The target, a DUF302 domain-containing protein from Pseudomonadota: MTKAQITSKTVAIRHIKIRSAKTFAQVREKFEAALPKLDAQIVEQLNKGDEQAAKAYGDAGPKLSIFLVRDHGALLQIAGGRRNAIQYEIGNPLTASKMTRHRLAAALYAPLRVVLFEDEDGRSVFEYDQPSSLFGQFDDERVTEVGRYLDAALEAALLQAAA

The starting design, a 76-residue minibinder: SLKELEERGYEAEGEIYKELAENFAEMLEADDKIEEGEDVEENAAKYAELEARVAELEAIKQYPVELLAEIWGETN

Computed backbone of the complex, before any changes:
Amino acid sequence: MTKAQITSKTVAIRHIKIRSAKTFAQVREKFEAALPKLDAQIVEQLNKGDEQAAKAYGDAGPKLSIFLVRDHGALLQIAGGRRNAIQYEIGNPLTASKMTRHRLAAALYAPLRVVLFEDEDGRSVFEYDQPSSLFGQFDDERVTEVGRYLDAALEAALLQAAA
Amino acid sequence: SLKELEERGYEAEGEIYKELAENFAEMLEADDKIEEGEDVEENAAKYAELEARVAELEAIKQYPVELLAEIWGETN
Repeated sequence: MTKAQITSKTVAIRHIKIRSAKTFAQVREKFEAALPKLDAQIVEQLNKGDEQAAKAYGDAGPKLSIFLVRDHGALLQIAGGRRNAIQYEIGNPLTASKMTRHRLAAALYAPLRVVLFEDEDGRSVFEYDQPSSLFGQFDDERVTEVGRYLDAALEAALLQAAA
Repeated sequence: SLKELEERGYEAEGEIYKELAENFAEMLEADDKIEEGEDVEENAAKYAELEARVAELEAIKQYPVELLAEIWGETN
């Protein structure tokens, strides 16, 4: 009988916090206005191998889009009351393909995960893991280079919303 | 005033990250072209130029926020 095999390693990740003086509602509104939701039609075209759609999206599409929004704060109505906390999945399928074409396991971290929440002082906080520290674990510079781009692109979008 | 300098510094910080993202995006494009054999010497030179600008921007980020608007303006 064939038996599944397990291997593991510990990876050091750089965790980033951005605290804002703005309210949760202000930061959320500005962030969601700046990043469009991922268009399901483009995903369908890309999944069919439409290279012209890929080129057009790369030339004229948004650099980052919101793939998913999860309201963790609303979930807490079952455990002590609503809070302000949203988890986002953020990315770009073309950028992801620049990594996964060299290392399929990079899909574990694409799209990127970011949380926005209100802390005890009523201030807004973004928290996320630095993309290049996540993608660097694969020891492939072609993948890590994309991670460095994502470091800058993500932080720019978050700082713009937090300002 | 210091408060005004800090406010302009935060705006400049955001712009520095946007320029970093733009430079990294162009570096990825140049690398793709080099891998494809397209204008290799030209794209390698472009990559090196962009890499130098990235290093400059990273160095600017090390300054106190109240100085960022002035310093970034001098290099932009």

The site centred on a target helix running through Glu145, Tyr149, Ala152 and Leu159. The binder's first helix lay along it, presenting Glu13, Tyr17, Ala21, Phe24, Ala25 and Leu28, while binder Asp32 formed salt bridges with target Lys98 and Arg101. From the binder's second helix, Tyr47 hydrogen-bonded to target Glu145. All structures and binding effects described here were computed, not measured. Each variant carried swaps in the binder's first helix and was compared with the incumbent, the best design up to that point.

L28M replaced a leucine that rested against target Glu145, Val146 and Tyr149. Predicted binding was essentially unchanged, and the starting design remained the incumbent. Methionine reached the same residues, suggesting that a flexible hydrophobic side chain of similar size could do the leucine's job.

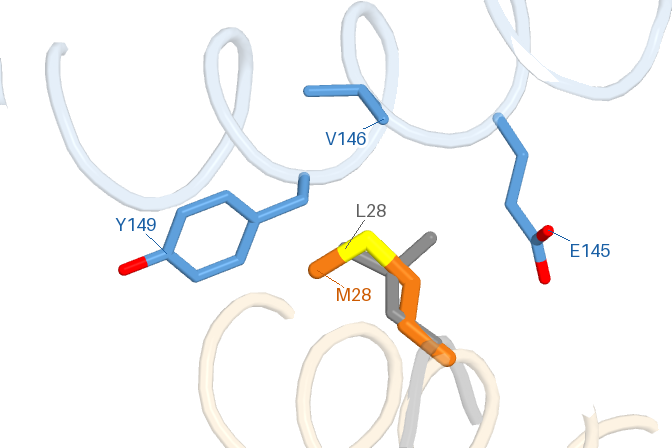
L28M beside target Glu145, Val146 and Tyr149, with the old side chain in gray, the new one in orange and target residues in blue. Only one of the repeated predictions is pictured each time, with dashes for its possible hydrogen bonds; a bond that most other predictions lack is treated as absent in the text.

F24H put a smaller, polar ring in place of a phenylalanine that contacted target Arg148, Tyr149 and Ala152. The variant scored about level with the incumbent and was not kept. Histidine gave up Ala152 and hydrogen-bonded to target Glu145, which lost both its bond to binder Tyr47 and its closeness to the like-charged binder Asp31. These gains and losses may have cancelled.

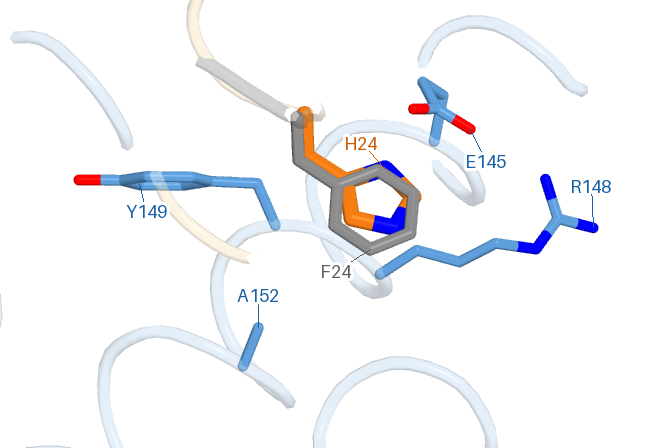
F24H with target Glu145, Arg148, Tyr149 and Ala152.

L28A cut the leucine lying on target Glu145, Val146 and Tyr149 back to a methyl group. Predicted binding was greatly reduced, so leucine stayed. No reliable bound structure emerged from which to read new contacts. Given that methionine was tolerated, the position probably needed enough hydrophobic bulk to cover this patch.

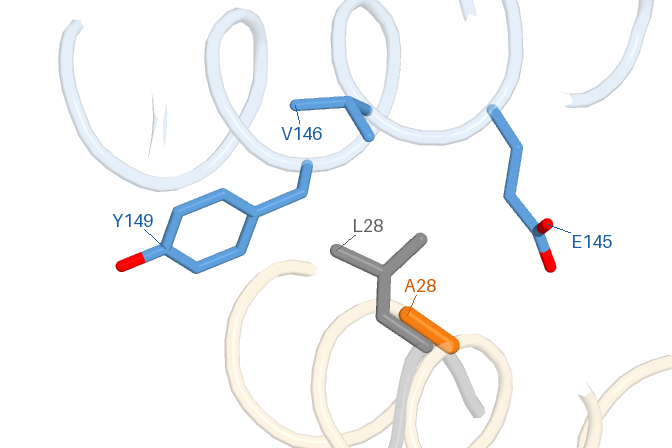
L28A with target Glu145, Val146 and Tyr149.

A21L enlarged a binder alanine that faced target Tyr149, Ala152 and Ala153. The swap was predicted to impair binding and was dropped. The binder could not be placed on the target with confidence. A plausible reason is that the helices approached too closely here to admit a leucine.

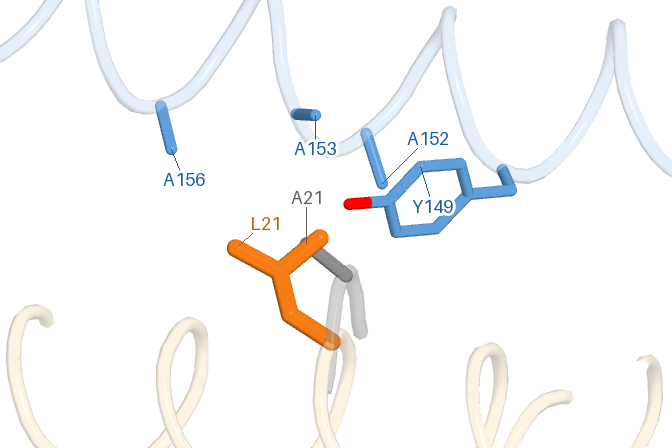
A21L with target Tyr149, Ala152, Ala153 and Ala156.

E35H changed a glutamate that only grazed target Arg101 and His102. It made no appreciable difference to predicted binding, and the incumbent stood. Histidine found no lasting partner on the target, as might be expected at the fringe of the interface.

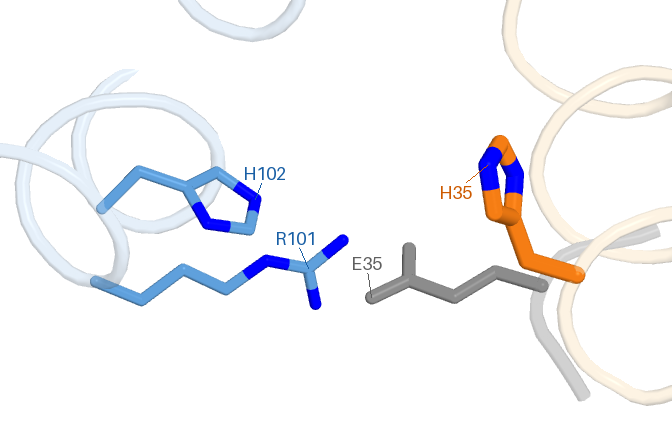
E35H with target Arg101 and His102.

Y10F/G14A altered two binder residues, neither of which had a consistent contact with the target. Predicted binding was improved, and the variant became the incumbent. Binder Phe10 now met target Ala163, and binder Ala14 lay against target Leu159 and Gln160, lengthening the interface. Removing a hydroxyl makes a ring easier to bury, and alanine favors a helix more than glycine does. Either could have helped, since the swaps were not tested separately.

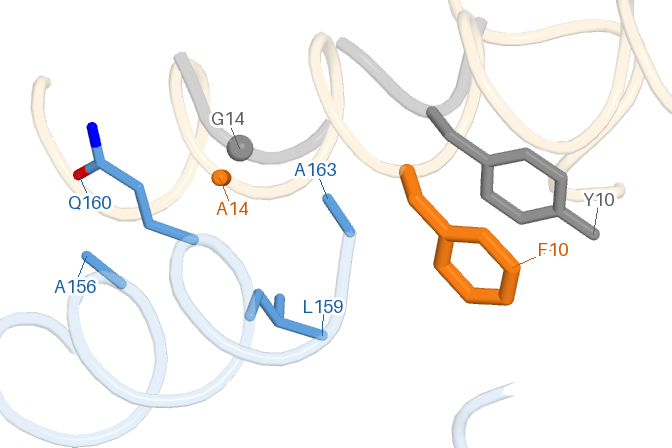
Y10F/G14A with target Ala156, Leu159, Gln160 and Ala163.

E7S/E22D replaced binder Glu7, which brushed target Lys22, and binder Glu22, which had no regular partner. This variant scored above the incumbent, and both swaps were carried forward. Ser7 settled against target Ala163, while Asp22 made no steady contact. Nearby, binder Lys3 reached target Ala21, binder Glu6 hydrogen-bonded to that residue's backbone, and binder Phe10 gained target Ile18. The small serine may have let this end of the helix sit closer, although its effect was not isolated.

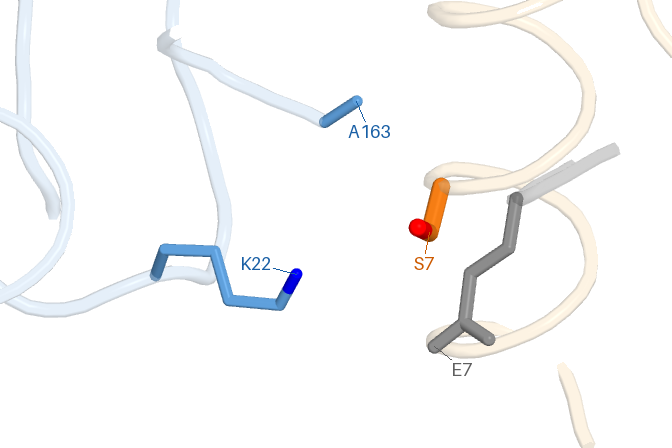
E7S with target Lys22 and Ala163.

F10Q/E35A removed a ring nestled among target Ile18, Ser20, Leu159, Ala162 and Ala163, along with a glutamate that skimmed target His102 and Arg142. The variant was predicted to bind more weakly and was set aside. Gln10 kept only Ala163 from that cluster and hydrogen-bonded to the backbone of target Arg19, while Ala35 had no stable contact. Binder Lys3 and Glu6 let go of target Ala21, and binder Tyr47 lost target Glu145. Uncovering the largely nonpolar cluster is a likely cause, but a contribution from E35A cannot be excluded.

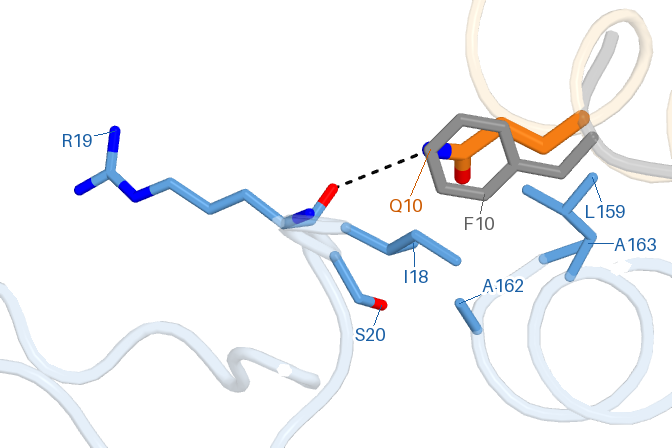
F10Q with target Ile18, Arg19, Ser20, Leu159, Ala162 and Ala163.

F24Y added a hydroxyl to the ring lying against target Arg148, Tyr149 and Ala152. Predicted binding was reduced, and phenylalanine was retained. Tyrosine held Arg148 and Tyr149 but lost Ala152. Histidine had lost it too while gaining a hydrogen bond, so tyrosine may have paid a similar price without compensation.

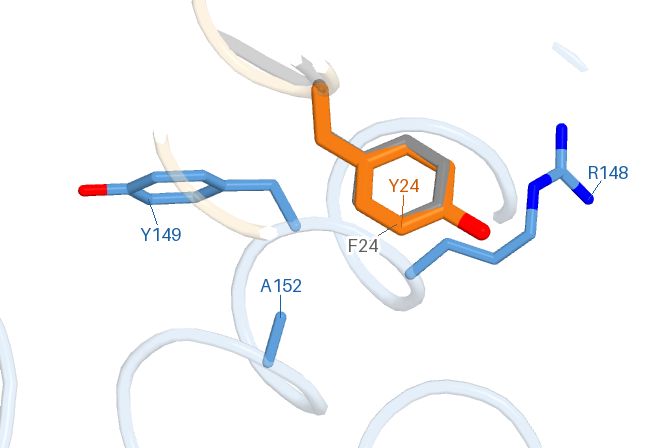
F24Y with target Arg148, Tyr149 and Ala152.

E6N shortened and neutralized the glutamate that hydrogen-bonded to the backbone of target Ala21. The swap was predicted to destabilize the complex severely and was rejected. Asn6 made no persistent contact, binder Lys3 lost target Ala21, and binder Phe10 lost target Ile18 and Ser20. The glutamate's reach and charge seem to have tethered this end of the helix, helping its neighbours stay in place.

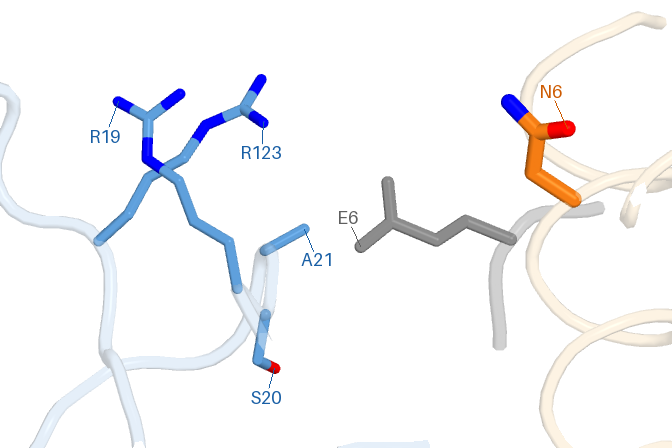
E6N with target Arg19, Ser20, Ala21 and Arg123.

D32F exchanged an aspartate, then salt-bridged to target Arg101, for an aromatic ring. It scored far below the incumbent, which was kept. Phe32 did not settle on the target, and at the distant end binder Glu6 lost its backbone bond and binder Phe10 lost target Ser20. The charge pair may therefore have helped to position the whole helix.

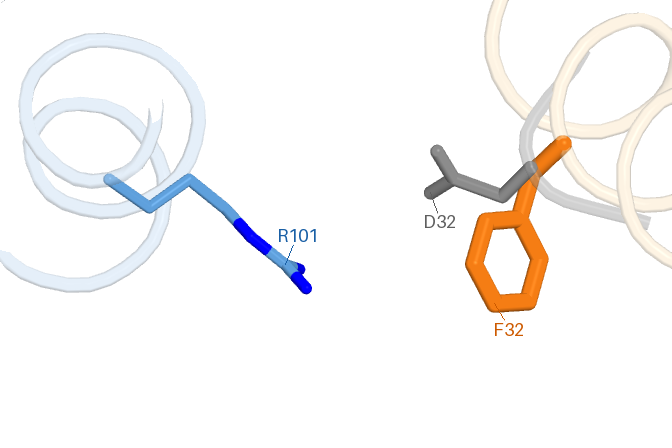
D32F with target Arg101.

Y17Q replaced a tyrosine spread across target Ala152, Glu155, Ala156 and Leu159. The variant was predicted to bind more tightly and took over as incumbent. Glutamine gave up Leu159, kept the others and hydrogen-bonded to Glu155, as tyrosine had done in the starting design but no longer did. A slimmer, flexible amide may have suited this partly polar spot better.

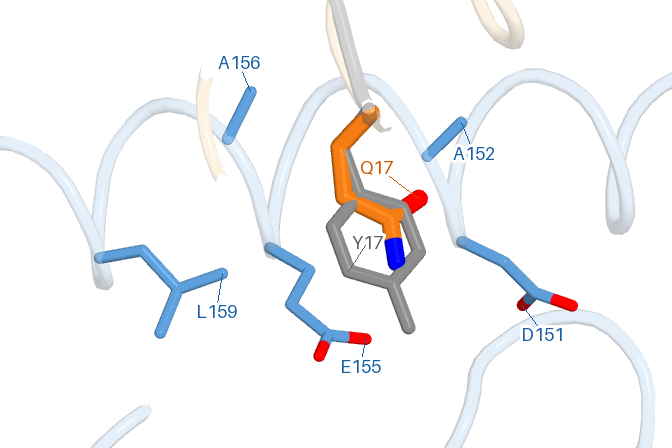
Y17Q with target Asp151, Ala152, Glu155, Ala156 and Leu159.

E6K/F10Q reversed the charge of binder Glu6, which by now paired with target Arg123 as well as the Ala21 backbone, and removed the ring contacting target Ile18, Ser20, Leu159, Ala162 and Ala163. Predicted binding was sharply reduced, and neither swap was kept. Lys6 had no steady partner, and Gln10 only grazed Ala163. Binder Lys3 and Ala14 also lost contacts, while binder Gln17 rearranged and binder Asp32 regained target Lys98. Repulsion from Arg123 may have compounded the loss of nonpolar contact, though the two effects were not separated.

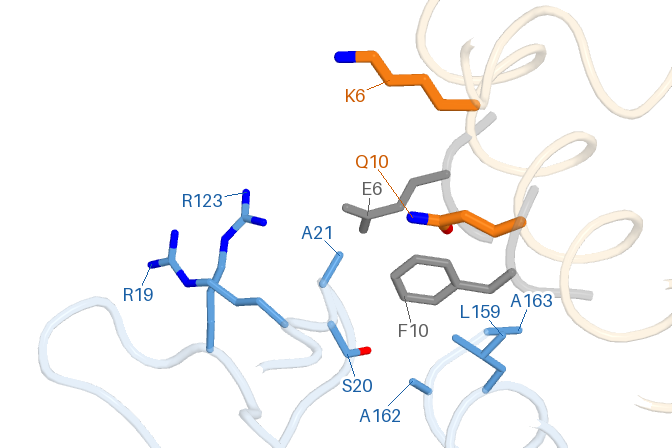
E6K/F10Q with target Arg19, Ser20, Ala21, Arg123, Leu159, Ala162 and Ala163.

A14L added bulk where alanine met target Leu159 and Gln160. The variant scored below the incumbent and was discarded. Leucine additionally reached target Ala156, and binder Asp32 paired with target Lys98, but binder Lys3 lost target Ala21 and binder Phe10 lost target Ile18 and Ser20. The larger side chain probably propped the start of the helix away from the target.

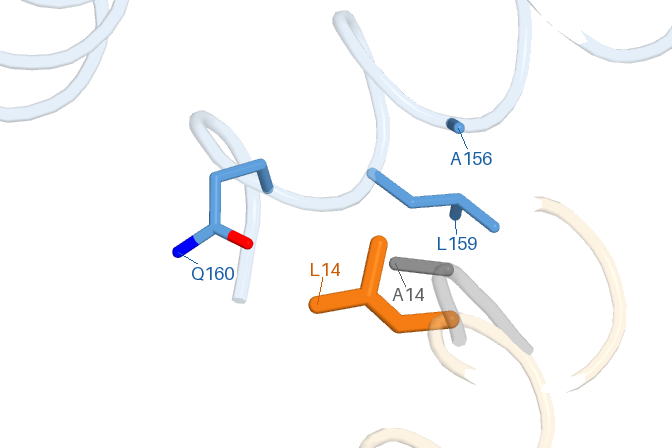
A14L with target Ala156, Leu159 and Gln160.

E13L replaced a glutamate that touched target Leu159 and sat near the like-charged target Glu155. The swap was predicted to improve binding and was adopted. Leucine kept the Leu159 contact, presumably offering a better nonpolar match while removing the repulsion. A salt bridge that had appeared between binder Asp22 and target Lys63 was lost.

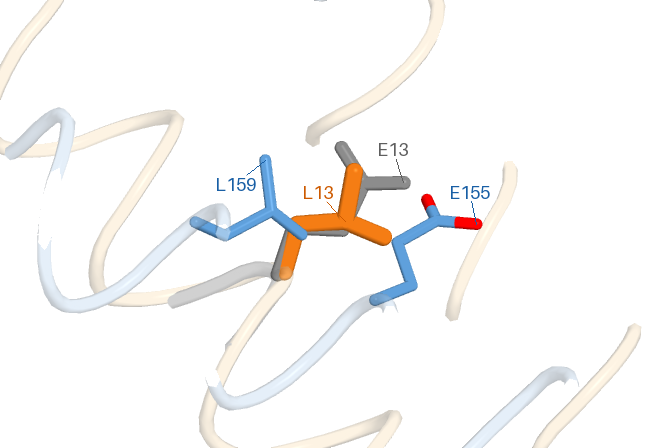
E13L with target Glu155 and Leu159.

D31K reversed the charge of an aspartate lying close to target Glu145. Predicted binding was about the same, so aspartate remained. Lysine lay against Glu145 and formed a salt bridge with it, and the contacts do not explain why this brought no gain.

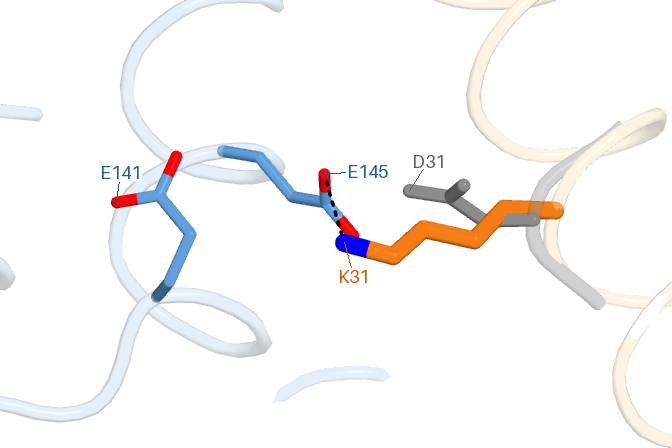
D31K with target Glu141 and Glu145.

The best design overall was the incumbent that emerged from E13L, carrying E7S/Y10F/E13L/G14A/Y17Q/E22D. It scored far above the starting design, and its interface was predicted with confidence.

Its sequence: SLKELESRGFEALAEIQKELADNFAEMLEADDKIEEGEDVEENAAKYAELEARVAELEAIKQYPVELLAEIWGETN

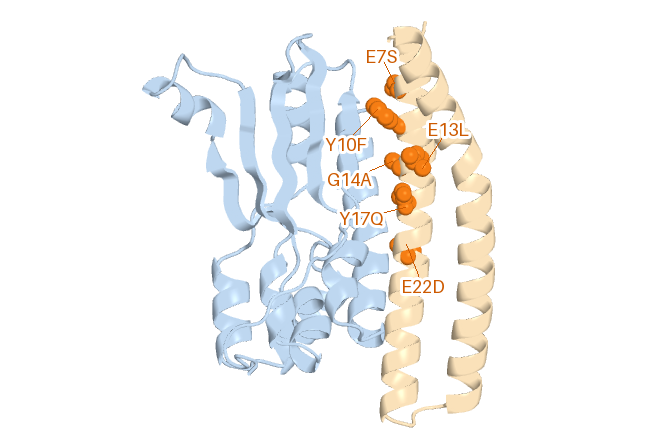
The final complex, with the target in pale blue, the binder in pale orange and side chains that differ from the start as orange spheres.

The predictions favored a binder helix with a mostly hydrophobic face and an acidic anchor near each end: Glu6 for the target's Ala21 backbone and Arg123, and Asp32 for its Lys98 and Arg101. Between them, they favored phenylalanine at binder position 10 for the patch around target Ile18 and Ala163, leucine at 13 beside target Leu159, and glutamine at 17 to bond with target Glu155. Around target Tyr149, binder position 24 accepted phenylalanine or histidine, and 28 leucine or methionine. Alanine suited the close approaches at 14 and 21, while serine at 7 was supported only as part of a pair.

The predictions argued against replacing either acidic anchor, putting leucine at binder position 14 or 21, using tyrosine at 24 or shrinking 28 to alanine. Glutamine at 10 was disfavored in both combinations tried, and single swaps at 31 and 35 brought no predicted benefit.